# Side-chain replacements in a nanobody against an Arenibacter PH domain-containing protein

Target, a PH domain-containing protein from Arenibacter: MQVFYEHDSDNKLIAKKNALELNNWIQHLVSTGEELELLVNIAKKLSEAQDMADRLKELALDNKLQLGVLYRYKNSMVNLHECEDMECDIYYVNKHEEYRASYCSILHTFSKIKVDFYNMILLLI

Starting nanobody, numbered sequentially along the chain: QLQLVESGGGLVQAGGSMRLSCAASRNARIYEMGWHRQAPGKQRELVAKIDRYDPDYADSVKGRFTISRDNTKNTVYLQMNSLKVEDTAVYYCAANDYINPGRYWGQGTQVTVSS

Predicted structure:
């Protein structure tokens, strides 16, 4: 197997980095989804936390839908090495940035809602 | 495929108020909505945006404009108070969707502030 660290084309290096990054996003959202399931169950057991349980359920749905979108994107990356012009290359680079923005948004929202929930729990215990 | 429909523009005197609204098509899972504007001869600029919880405003409109969002209706509002002639522009609704990521734009609505 030949390793090309210094002579890989810019397009191939970008594609490799994007594929690695996408795998990390997917793993993170799988983990986030598992944590959200637990937080929803905790919130449902607290009568004072029913509005929070609804917020967590909505985020869990968003996380599940976004995960499906990322798996579809991962499957579509097979077509990237079949690009034959600059317009095709630019399309996939721009698409990756759009996926990054939505991924970052869901994690940011999760961080904020988690802090809100933990502060609520601290007041109840 | 995400459709955005603006309403509420028109003519208003300086110092006056106006409210814009923008509704997104059903079943969209929108994580951010906002308003941009383009004055004649200028580039389109951000006015205000809101994720699920937090607004963010351009410096030129802070304290005068308020963005709000009804997530159950995928609708965003822009309350514009203390309007100035320099607020005259076409105002465009923007949204970002989880289902088909990317930024989507409305057709724009004219806001004219007369002195």
């Amino acid at each position: 197997m030949q390793v090309f660290y210094e002579h890989d084309s810019d397009n191939k290096l970008i594609a490799k980095k994007n594929a690695l990054e996408l795998n990390n996003w997917i793993q993170h959202l799988v983990s986030t989804g598992e944590e959200l399931e637990l937080l929803v169950n905790i919130a449902k057991k607290l009568s004072e936390a029913q509005d929070m349980a609804d917020r967590l359920k909505e985020l869990a749905l968003d996380n599940k839908l976004q995960l499906g979108v990322l798996y579809r994107y991962k499957n579509s990356m097979v077509n990237l090495h079949e690009c034959e012009d600059m317009e095709c290359d630019i399309y996939y680079v721009n698409k990756h940035e759009e996926y990054r923005a939505s991924y970052c948004s869901i994690l940011h929202t999760f961080s904020k809602i988690k802090v809100d929930f933990y502060n609520m729990i601290l007041l109840l215990i | 495929q995400l459709q955005l429909v603006e309403s509420g523009g028109g003519l208003v005197q300086a110092g006056g108020s106006m409210r814009l609204s923008c509704a997104a098509s059903r079943n969209a899972r929108i994580y951010e909505m906002g308003w941009h504007r383009q004055a004649p001869g200028k580039q389109r600029e951000l006015v205000a945006k809101i994720d699920r919880y937090d607004p963010d405003y351009a410096d030129s409109v802070k304290g005068r404009f308020t963005i709000s969002r009804d997530n159950t209706k995928n609708t965003v509002y822009l309350q514009m108070n203390s309007l100035k002639v320099e607020d005259t522009a076409v105002y465009y609704c923007a949204a970002n969707d989880y289902i088909n990521p990317g930024r989507y734009w409305g057709q724009g609505t004219q806001v004219t502030v007369s002195s």

All structures and binding outcomes described here were computed, not measured.

## I99P

Replacing I99 in the binder's CDR3 with proline had a negative predicted effect. The isoleucine had rested against target L65, and the variant had no reliable binding mode. Proline may have removed that hydrophobic contact, constrained the loop backbone, or both.

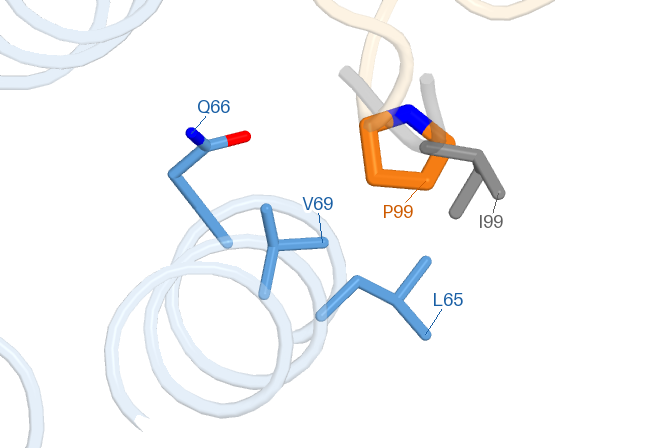
I99P near target L65, Q66 and V69, with the old side chain in gray, the new one in orange and target residues in blue. In every panel, a dashed line is a polar contact in that particular model; the text goes by what most predictions agree on, which may be fewer bonds.

## G102N

The predicted effect of G102N in CDR3 was negative. The glycine had only grazed target E98, yet the asparagine variant could not be placed with confidence. So slight a contact did not explain the result.

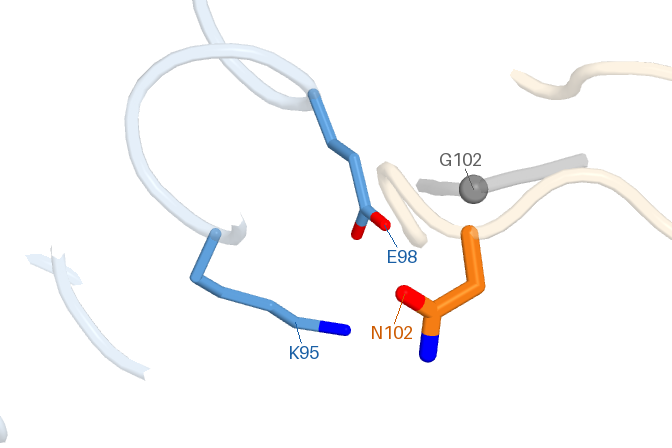
G102N laid onto the template's pose, beside target K95 and E98.

## R29W

For R29W in CDR1, the prediction was negative. The arginine had formed salt bridges with target E58 and D62 while lying against L61 and L65. Tryptophan can cover leucines but cannot pair with acids, which may be why no convincing complex emerged.

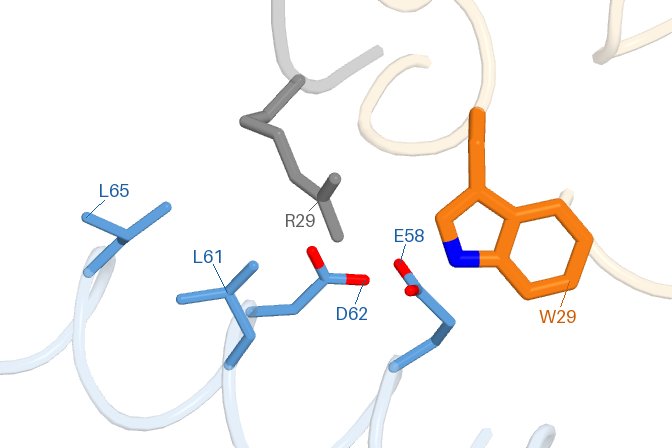
R29W laid onto the template's pose, with target E58, L61, D62 and L65.

## Y53W

Y53W in CDR2 had a positive predicted effect, and this variant became the template. The tyrosine had touched target R55 and T109. Tryptophan kept both and also reached E58 and I113, so the larger ring probably covered more of the helical surface. Nearby, binder R52 gained a salt bridge with target E58, while binder D54 came close to the like-charged target D116.

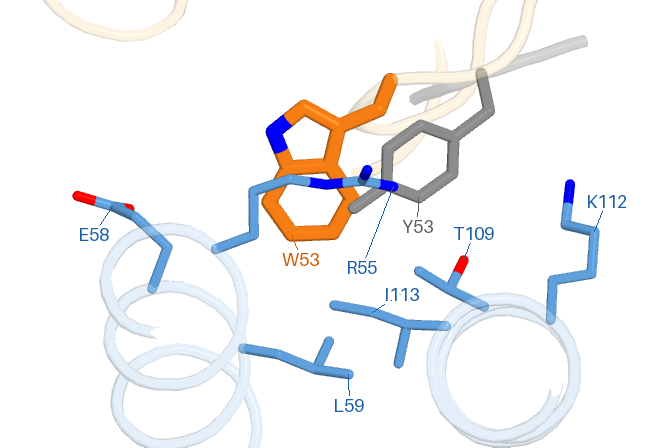
Y53W among target R55, E58, T109 and I113.

## R52S

Serine in place of R52 in CDR2 had a strongly negative predicted effect. The arginine had paired with target E58 and D62, and the variant lacked a dependable pose. A short, neutral side chain presumably offered neither the reach nor the charge for that acidic patch.

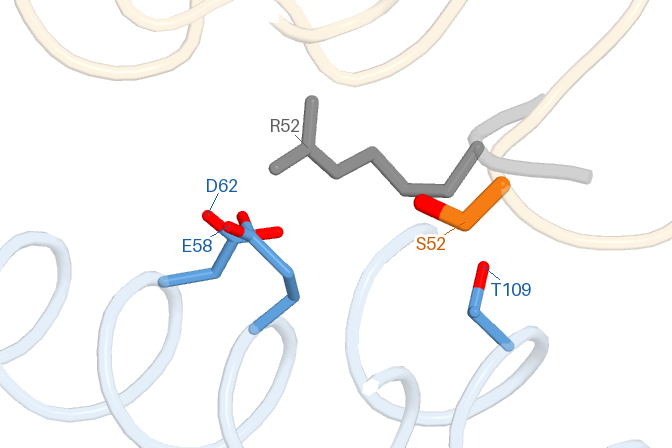
R52S laid onto the template's pose, near target E58, D62 and T109.

## R52N

With R52N, the predicted effect was negative. The salt bridges to target E58 and D62 disappeared, and the nanobody adopted a different pose in which N52 hydrogen-bonded to target E37. That bond belonged to another arrangement, so it did not show that asparagine could do the arginine's job.

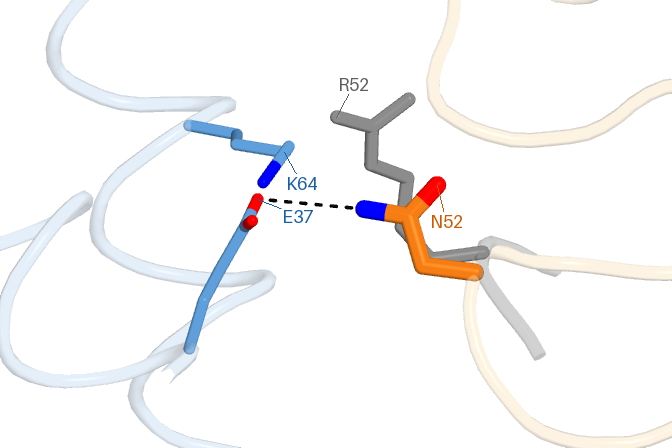
R52N with the old binder laid onto the new pose, near target E37 and K64.

## P101K

The CDR3 replacement P101K came out strongly negative in the prediction. Proline had nestled against target V69, E98 and Y99, whereas the lysine variant found no trustworthy placement. Although lysine might seem a good partner for target E98, the compact ring and its restraint on the backbone apparently mattered more.

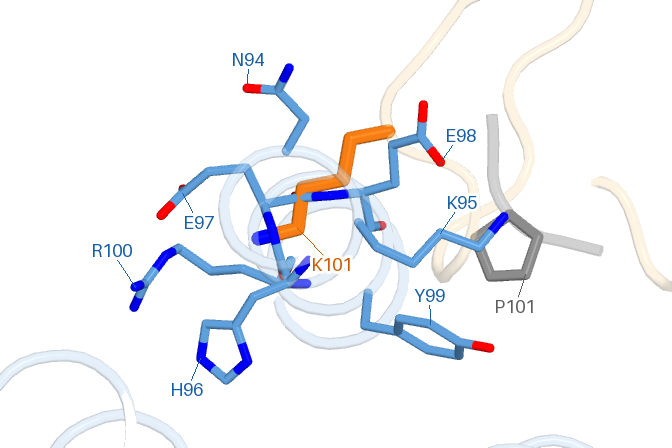
P101K laid onto the template's pose, with target residues including K95, E98 and Y99.

## Y98F

The predicted effect of Y98F in CDR3 was positive, and it joined W53 in the template. The tyrosine had contacted target D62 and Q66, with a hydrogen bond to D62. Phenylalanine gave up that bond, kept both packing contacts and added target L65. A hydroxyl must shed water to enter an interface, and here its bond may not have repaid that cost.

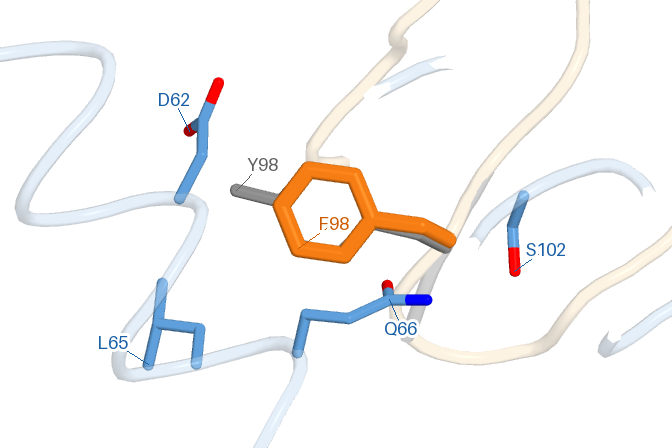
Y98F beside target D62, L65, Q66 and S102.

## Y31L

Changing Y31 in CDR1 to leucine gave a negative predicted effect. The tyrosine had lain over target S102 and S105, while leucine touched S105 and I106. A flat ring probably covered these small helix residues better than a branched side chain did.

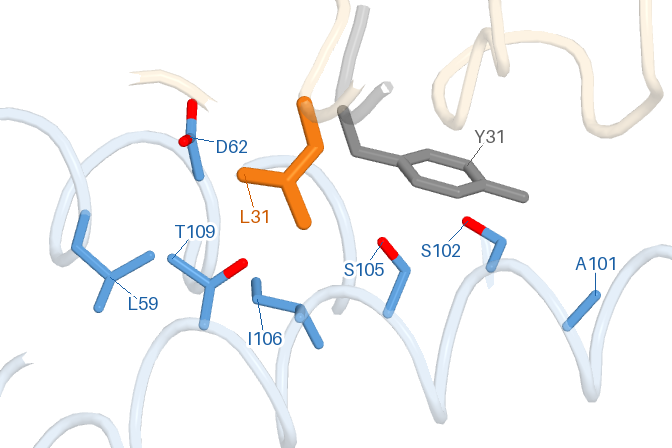
Y31L with target residues including S102, S105 and I106.

## W53E

For W53E the predicted effect was positive, so the template now carried E53 and F98. Tryptophan's packing against target R55, E58, T109 and I113 gave way to a salt bridge with R55, although the glutamate also sat near the like-charged target D116.

The neighbours adjusted too. Binder Y31 reached target A101, and binder R52 reached target L59. Binder D51 exchanged its salt bridge with target K112 for a hydrogen bond to S105, and binder D54 was no longer close to target D116. The gain could have come from the new charge pair, these shifts, or both.

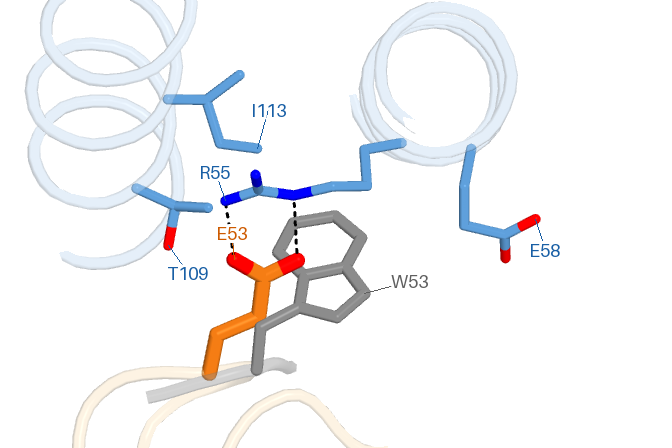
W53E among target R55, E58, T109 and I113.

## F98Y

Restoring tyrosine with F98Y had a negative predicted effect. The ring kept its contacts with target D62, L65 and Q66 and regained the hydrogen bond to D62, while binder R52 lost touch with target L59. Since both rings reached L65 here, the hydroxyl itself seemed the likelier liability.

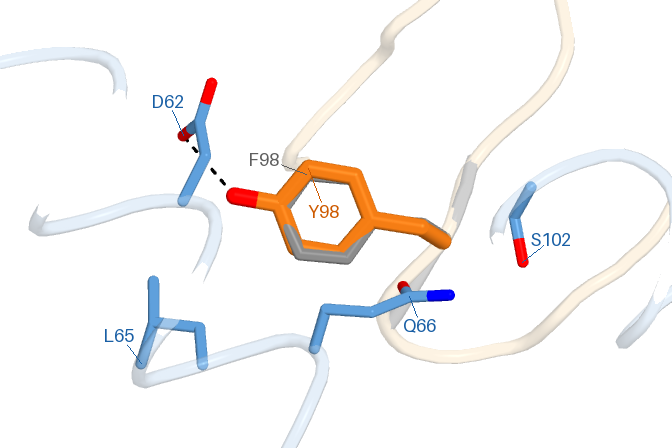
F98Y beside target D62, L65, Q66 and S102.

## D56S

D56S in CDR2 was essentially neutral in the prediction, and the template kept D56. Neither side chain made a lasting contact with the target, consistent with a position outside the interface.

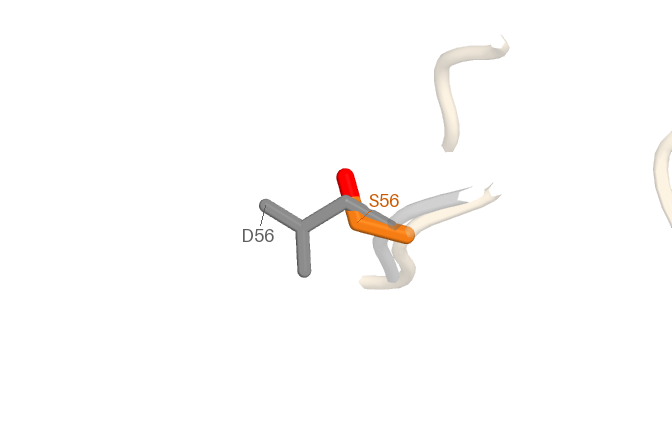
D56S, with no target residue near enough to be drawn.

## R52Y

A strongly negative predicted effect followed from R52Y. In this template, the arginine had formed a salt bridge with target D62, hydrogen-bonded to S105 and lain against L59, I106 and T109. The variant had no credible pose, suggesting that a rigid, neutral ring could not replace a long, flexible cation.

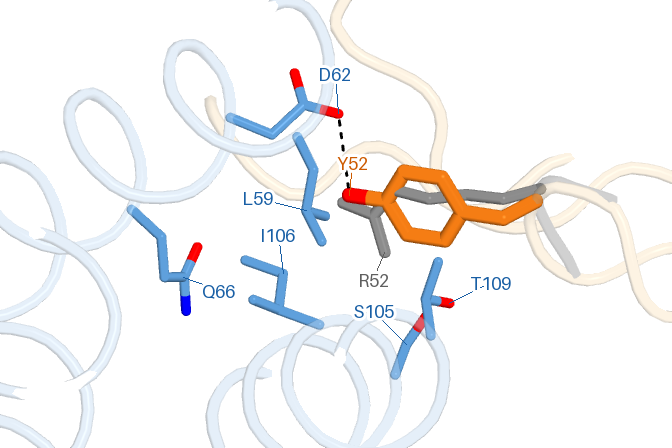
R52Y among target L59, D62, S105, I106 and T109.

## R52T

The prediction for R52T was strongly negative. No reliable complex was modelled to replace the arginine's network around target D62 and S105. Like serine, threonine is uncharged and was probably too short to span the site.

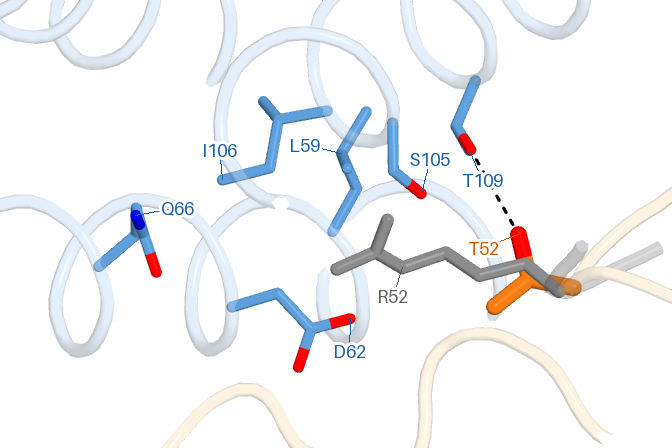
R52T among target L59, D62, S105, I106 and T109.

## Y31H

Histidine in place of binder Y31 had a negative predicted effect. It touched target A101, S102 and S105 just as tyrosine had, although binder R52 lost its contact with target L59. The contacts at position 31 did not explain the difference, but together with Y31L the result suggested a preference for the larger aromatic side chain.

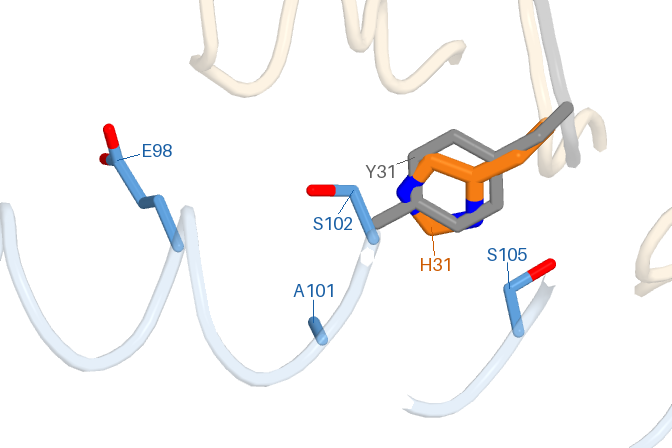
Y31H near target E98, A101, S102 and S105.

## D51L

In CDR2, D51L was predicted to have a negative effect. The aspartate's hydrogen bond to target S105 was replaced by packing against S105 and H108. Binder R52 gained hydrogen bonds to target T109 and the S105 backbone but lost its contacts with L59 and I106, and binder R29 lost its salt bridge with target E58. The aspartate may therefore have helped keep both arginines well seated.

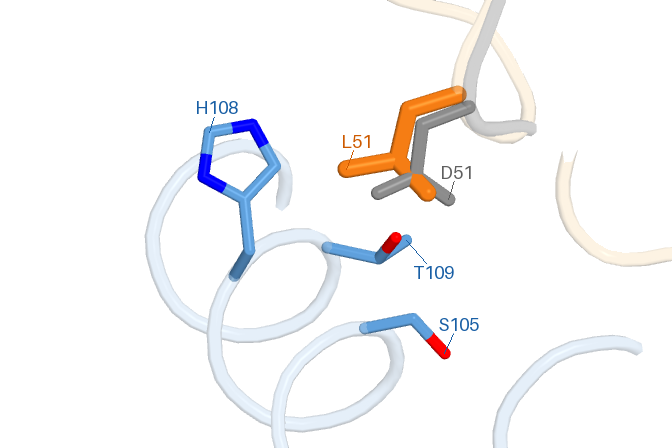
D51L beside target S105, H108 and T109.

## R52H

The predicted effect of R52H was strongly negative. Histidine hydrogen-bonded to target D62, S105 and T109 and still leaned on T109, but lacked the salt bridge and the contacts with L59 and I106. Hydrogen bonds from a shorter, mostly neutral side chain apparently could not make up for arginine's charge and length.

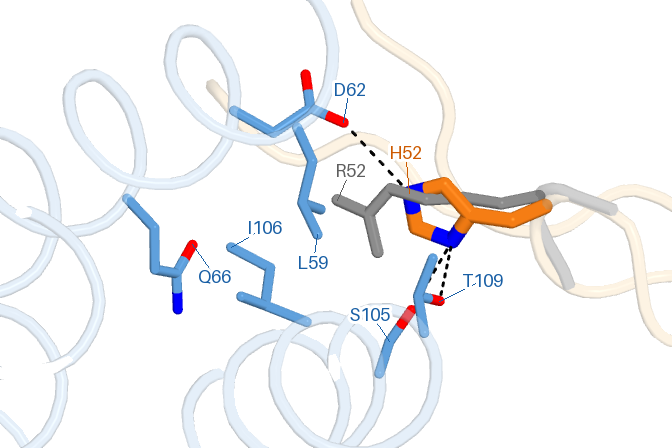
R52H among target L59, D62, S105, I106 and T109.

## G102A

G102A left the prediction about unchanged and was not carried forward. Alanine brushed target E98 as glycine had, while binder I99 gained a contact with target L65 and binder R52 lost one with target L59. Read alongside G102N, this suggested that the position tolerated a methyl group better than a larger, polar amide.

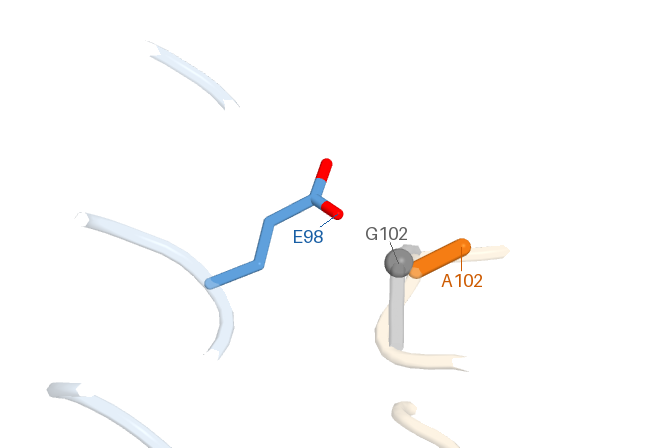
G102A next to target E98.

## The design with Y53E and Y98F

The best design overall: QLQLVESGGGLVQAGGSMRLSCAASRNARIYEMGWHRQAPGKQRELVAKIDREDPDYADSVKGRFTISRDNTKNTVYLQMNSLKVEDTAVYYCAANDFINPGRYWGQGTQVTVSS

It differed from the start by Y98F and by Y53E, reached by way of tryptophan. Their combined predicted effect was strongly positive, although the modelled interface was only moderately confident.

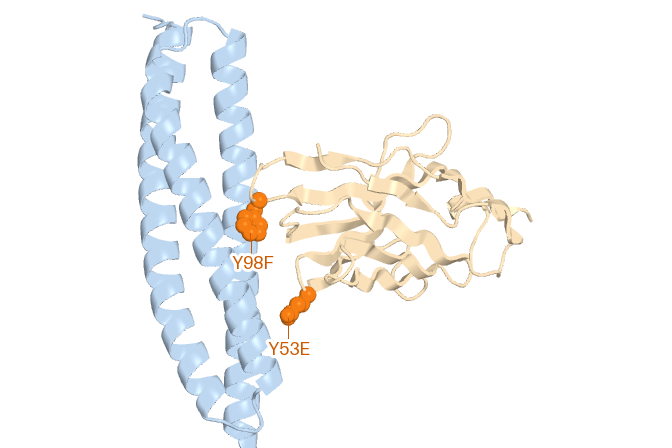
The whole final complex, with the target in pale blue, the binder in pale orange and the changed side chains, E53 and F98, as orange spheres.

## What this target wants from a binder

The predictions favored charges matched to the target's helical face. Binder R52 paired with target D62 while packing against L59, I106 and T109, and serine, asparagine, tyrosine, threonine and histidine all did worse there. Binder R29 similarly combined salt bridges to target E58 and D62 with packing on L61 and L65. Binder acids met the target's bases: E53, preferred over both aromatics tried, paired with target R55, and D54, which was never varied, paired with target K112.

Around these charges, the predictions favored phenylalanine at binder position 98 against target D62, L65 and Q66, tyrosine at 31 over target A101, S102 and S105, and aspartate at 51 bonded to target S105. In CDR3, they also favored keeping I99, P101 and a small residue at 102.

They argued against removing either arginine, shrinking Y31, making position 51 hydrophobic, or introducing P99, K101 or N102 into the binder. They also disfavored a hydroxyl at binder position 98, even though it added a hydrogen bond.